The binder covers a mixed surface on its target, a polymerase beta nucleotidyltransferase domain-containing protein: strands and loops bearing aspartates and arginines, flanked by helices with exposed hydrophobic side chains. The binder is a 64-residue, three-helix minibinder. All structures and binding effects here are computed and would need experiments to confirm them.

Target sequence: MDMDDVKNRIRNILKDREEVVFAYLHGSFGKDHFRDIDVAVFVDEGRVKDFLEYEIGLSLEIEESIKYPVDVRVLNSAPLSFKYRAIKGELLLSRDDELRFRFMEEVIREYLDFKPVEERMIREILSM

Starting binder: MSLYKLFSKFARKFVKENFDEEDAKELDQIFDIIDLLYEDGKISEAGLIALKVKSYNRIAKRRQ

The two are predicted to dock like this:
Amino acid sequence: MDMDDVKNRIRNILKDREEVVFAYLHGSFGKDHFRDIDVAVFVDEGRVKDFLEYEIGLSLEIEESIKYPVDVRVLNSAPLSFKYRAIKGELLLSRDDELRFRFMEEVIREYLDFKPVEERMIREILSM
Amino acid sequence: MSLYKLFSKFARKFVKENFDEEDAKELDQIFDIIDLLYEDGKISEAGLIALKVKSYNRIAKRRQ
């Protein structure tokens, strides 16, 4: 699998989706035991009525093009931990950099306060 | 899309519809962490399901 070709194919699909304001490639893409290509999208909520159906539909569209499993997740209302990991990924597309930078600044600031809580959650989950 | 990711999407929607905002947010964070542990090879698929069920039950019981 040519990773640059895969990224370009994803970018081209997202370019045709006017509701996608910005998008990131994230997760363990290209590692030994990753299972899906993880794509995070921030959408214009006025154009997207059902996030579940949207995520499934776009996942299947990209998967059909690249012939590899894809998981699209909407960033707008995702958990803070997810938002933080997504914005540390690779930018695929942005139609509004001002909105994107404001989103990133807010996420980073909030995550710094949240990180100790996240670490406690991980410890509690592993002790169950 | 892998099956556990599809399951995760339906679980997140169910939680959002059935818990108040605070509890739904907490469960969403917990489920996301469990997914990460599975993706990192730290727990099995069976472990992922069991931990999500346990976490769900704990939050549901706490707010009764």

Q: Binder K54, in helix 3, rests on target M128 and hydrogen-bonds to its backbone. What impact does K54W have on binding strength?

A: Predicted strength is about the same, so the starting design remains the running best. Tryptophan still touches M128 but gives up the hydrogen bond, suggesting that this bond is dispensable here.

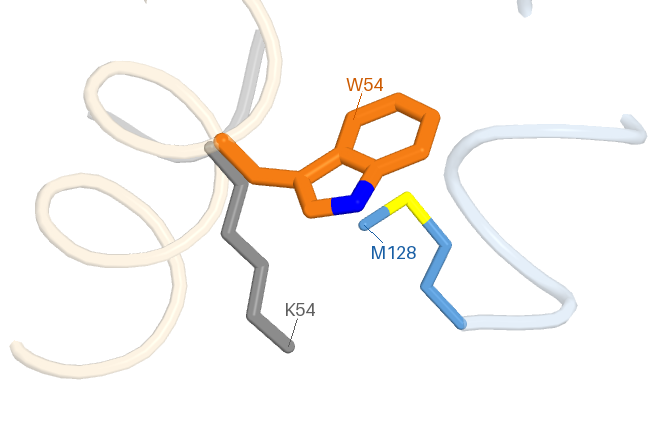
K54W beside target M128, with the old side chain gray, the new one orange and target residues blue. Each close-up shows one of several predicted models, with close polar atoms joined by dashes; the text follows the consensus of the predictions, so the two can differ.

Q: Binder D40, in helix 2, has no steady target contact. Could D40Y give a tighter hold?

A: No, the modelled hold is looser, and the mutation is dropped. Tyrosine reaches target F101, but the binder sits differently, so the new contact may come at the expense of the original fit.

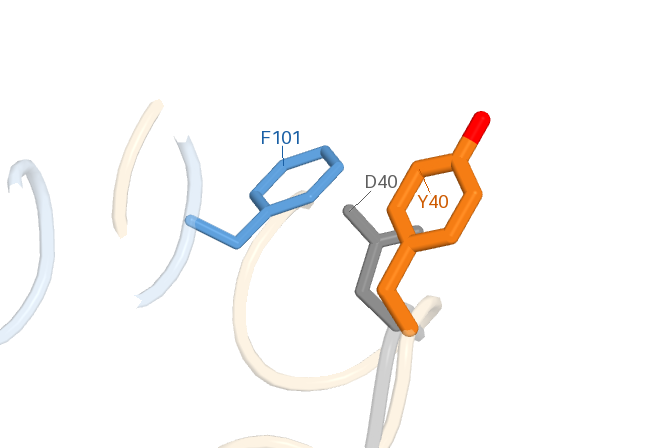
D40Y near target F101, with the old binder laid onto the new pose.

Q: Binder K5, in helix 1, forms salt bridges with target D38 and D71. True or false: K5Y would favor binding.

A: False; it is predicted to disfavor binding, and K5 stays. Tyrosine lies against D71 but makes neither bridge. This acidic pair probably needs a positive partner.

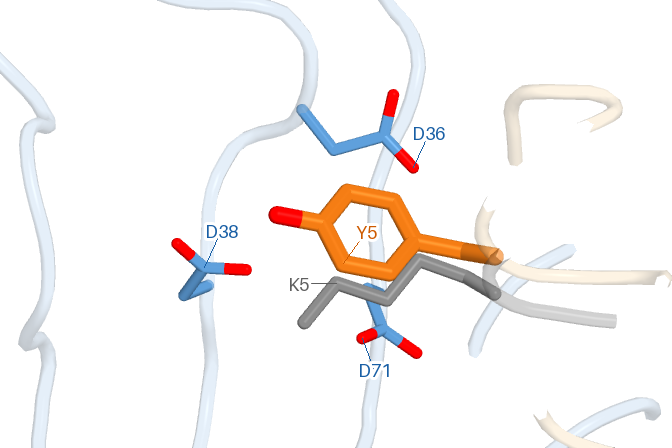
K5Y with target D36, D38 and D71.

Q: Binder L51, in helix 3, contacts target I125 and M128. Does the L51N variant bind more tightly than the running best?

A: Yes, it is predicted to, and L51N is carried forward. Asparagine keeps the I125 contact, while binder I30 shifts to target M121 and binder L37 gains target I122 and I125. The benefit may come from helix 2 settling against this hydrophobic patch.

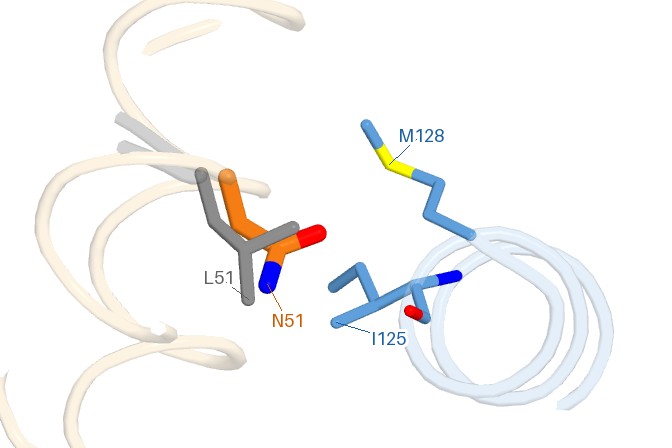
L51N with target I125 and M128.

Q: Binder K54 now rests on target M128 without the hydrogen bond. How does K54W change affinity in this setting?

A: It is predicted to lower it sharply and is discarded. No reliable bound arrangement emerges, so contacts cannot explain the loss. A mutation tolerated beside binder L51 can evidently fare very differently beside N51.

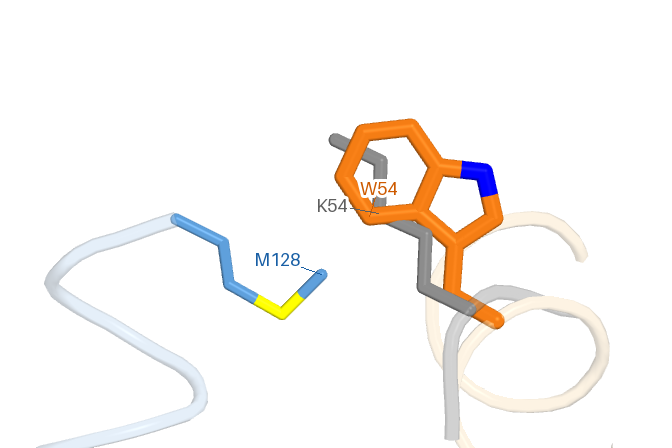
K54W near target M128, with the variant laid onto the earlier pose.

Q: Binder D32, in helix 2, forms salt bridges with target R73 and R85 and touches P79 and F82. Identify the impact of D32A on binding strength.

A: Computed strength increases, and D32A joins the running best. Alanine keeps only the P79 contact, but binder R12 gains a salt bridge to target E55, and binder I33 and L36 reach target F114 and S81, respectively. Burying a carboxylate beside proline and phenylalanine may have cost more than its bridges repaid.

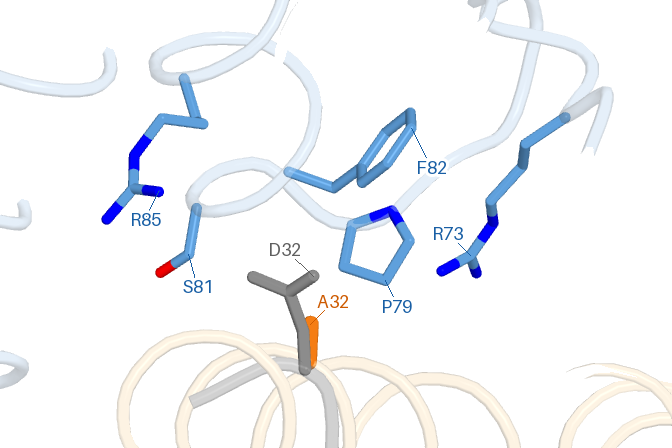
D32A among target R73, P79, S81, F82 and R85.

Q: Binder D28, in helix 2, pairs with target R73 and leans on P79. Could D28E tighten the hold?

A: No, the expected hold stays similar, and D28 remains. The longer glutamate loses the salt bridge and only grazes P79, which suggests that this bridge contributes little.

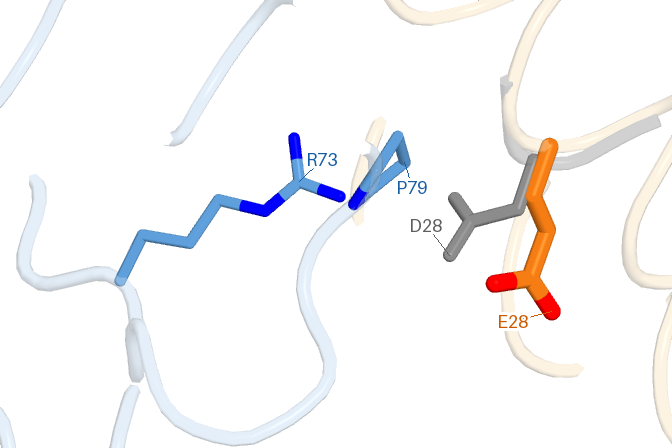
D28E with target R73 and P79.

Q: Binder I33, in helix 2, sits against target F114, E118 and M121. True or false: I33V would favor binding.

A: False; predicted binding is essentially unaffected, so I33 stays. The smaller valine retains only M121, while binder I34 picks up target I125, perhaps compensating.

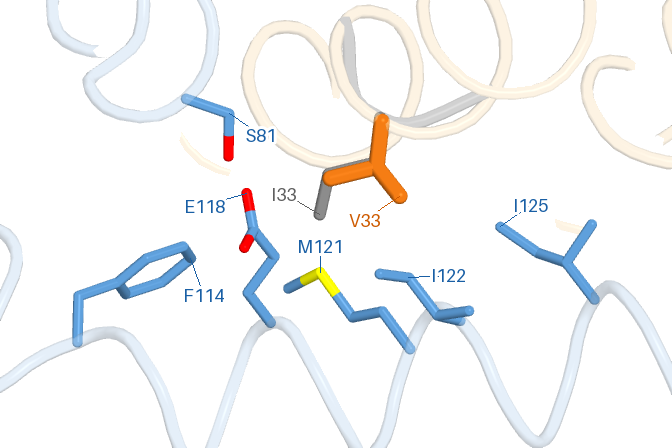
I33V amid target residues including F114, E118, M121 and I125.

Q: Binder K9, in helix 1, forms salt bridges with target E55 and D71, hydrogen-bonds to the V72 backbone and touches L52. Does the K9Q variant bind more tightly?

A: No; modelled binding is far weaker, and K9 is kept. Glutamine touches only target I56, and binder S2 loses its hydrogen bonds to target D36. A shorter, neutral side chain apparently cannot sustain this polar network.

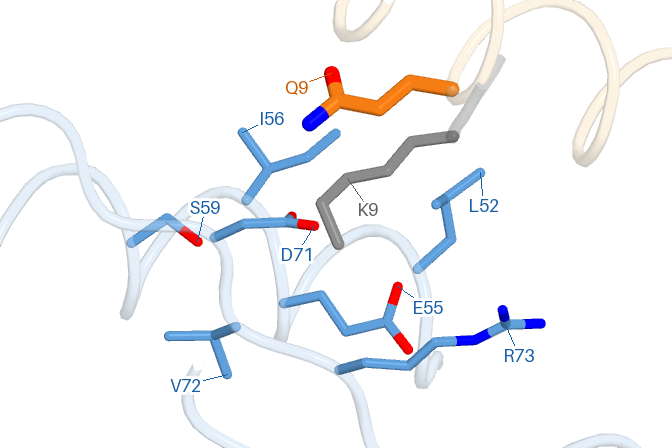
K9Q amid target residues including L52, E55, I56, D71 and V72.

Q: Binder I33 contacts target F114, E118 and M121, binder D40 now pairs with target R85, and binder N51 touches target I125 and M128. How does I33W/D40Q/N51D change affinity?

A: Computed affinity falls steeply, and none of the three is kept. The variant has no dependable placement on the target. Crowding by tryptophan, a lost salt bridge and a new charge beside hydrophobic residues are all plausible causes, but this step cannot separate them.

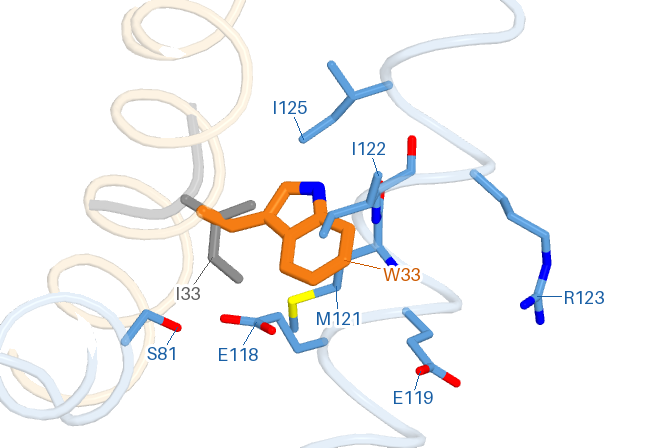
I33W near target E118, M121, I122 and I125, with the variant laid onto the earlier pose.

Q: Binder F10 touches target I56, binder D28 contacts target R73 and P79, and binder S55, in helix 3, has no steady partner. What impact does F10L/D28L/S55Y have on binding strength?

A: Predicted strength increases, and all three are carried forward. Binder L10 makes no lasting contact, and L28 only brushes target P79. Binder Y55 lies against target E124 and I125 and hydrogen-bonds to E124, which also gains a salt bridge from binder R58. Tyrosine's ring and hydroxyl suit such a mixed patch, though this step isolates no single mutation.

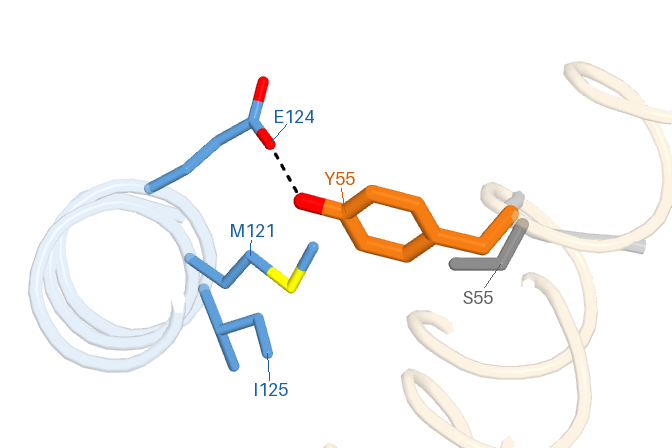
S55Y with target M121, E124 and I125.

Q: Binder K54 now only skims target E124 and M128. Could K54H give a tighter hold?

A: No, the modelled hold stays similar, and K54 remains. Histidine has no steady target contact, and there was probably little to lose at this edge.

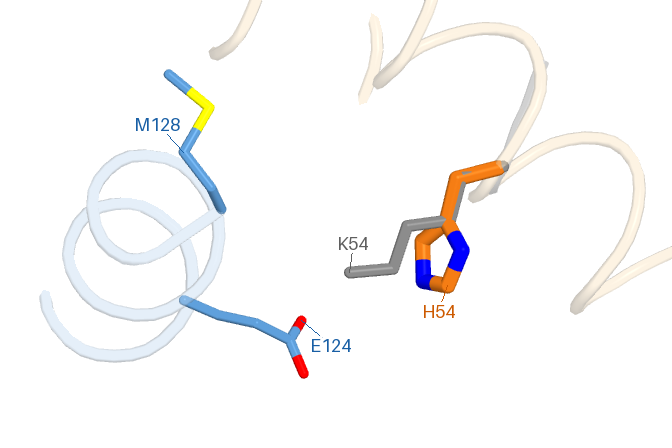
K54H with target E124 and M128.

Q: Binder K42, in a loop, grazes target L126. True or false: K42Y would favor binding.

A: False; computed binding is about the same, and K42 stays. Tyrosine also just brushes L126, so its ring likely buries little extra surface.

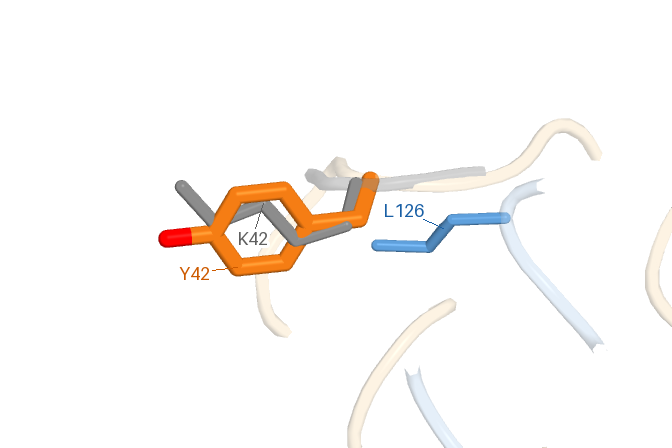
K42Y beside target L126.

Q: Binder K9 still engages target L52, E55, D71 and the V72 backbone. Does K9Q, made on the current running best, bind more tightly?

A: No; predicted binding is again weaker, so lysine stays. Glutamine lies against target L52 and I56 but loses the salt bridges and the backbone hydrogen bond. A loss in both settings strengthens the case for a positive charge here.

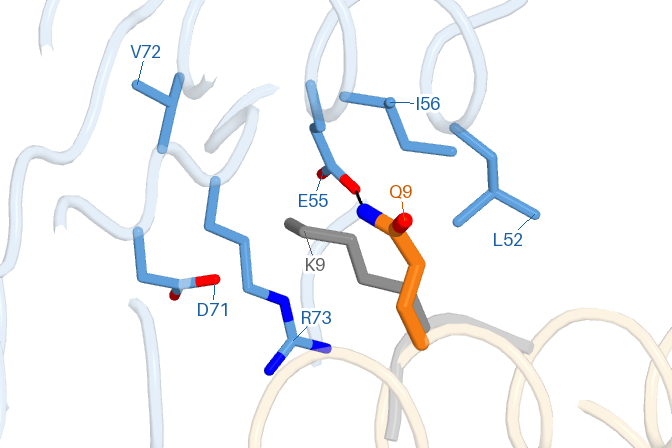
K9Q with target L52, E55, I56, D71, V72 and R73.

Q: Binder L36, in helix 2, rests against target S81 and R85. How does L36M change affinity?

A: It is expected to leave it about unchanged, and L36 is retained. Methionine keeps the R85 contact, suggesting that either nonpolar side chain can lie along the arginine.

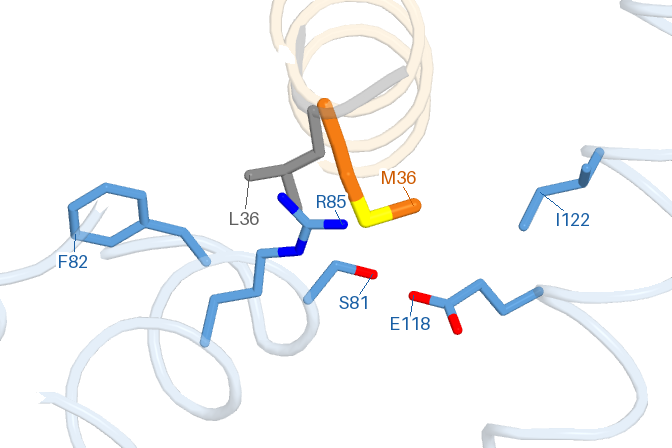
L36M with target S81, F82, R85, E118 and I122.

Q: Binder E22, in helix 2, has no steady partner, binder L36 touches target S81 and R85, and binder Y55 engages target E124 and I125. Identify the impact of E22K/L36D/Y55S on binding strength.

A: Modelled strength decreases, and the set is dropped. Binder D36 gains a salt bridge to target R85, as does binder E39 to target R35. Binder K22 and S55 make no steady contact, and binder R58 loses target E124. The lost helix 3 contacts may outweigh the new bridges, although any of the mutations could contribute.

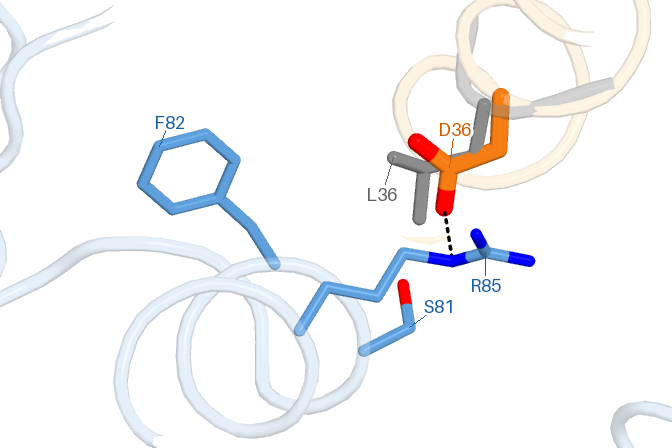
L36D with target S81, F82 and R85.

The overall best design carries F10L/D28L/D32A/L51N/S55Y. It is predicted to bind far better than the start, with a confidently modelled interface.

Final binder: MSLYKLFSKLARKFVKENFDEEDAKELLQIFAIIDLLYEDGKISEAGLIANKVKYYNRIAKRRQ

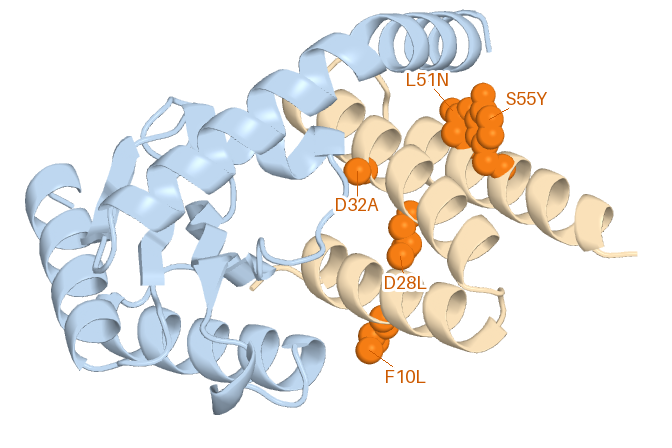
The final complex, with the target pale blue, the binder pale orange and side chains that differ from the start as orange spheres.

On helix 1, the predictions favor lysines at binder positions 5 and 9, facing target D38, E55 and D71. On helix 2, they favor small, neutral alanine over aspartate at 32, beside target P79. Nonpolar binder residues at 30, 33, 36 and 37 cover target R85, F114, M121, I122 and I125, with valine tolerated at 33 and methionine at 36. Binder Q29 hydrogen-bonds to target L80 and S81, though it is never varied.

On helix 3, the predictions favor asparagine over leucine at 51. Tyrosine at 55, facing target E124 and I125, also looks helpful, with support only from combined mutations.

The changes to avoid are removing the charge at binder K5 or K9, placing tyrosine at 40, pairing W54 with N51, and the sets I33W/D40Q/N51D and E22K/L36D/Y55S. Salt bridges appear unequal on this target: those from the two lysines to its acidic patch seem important, while those from binder positions 28 and 32 to its arginines can be given up.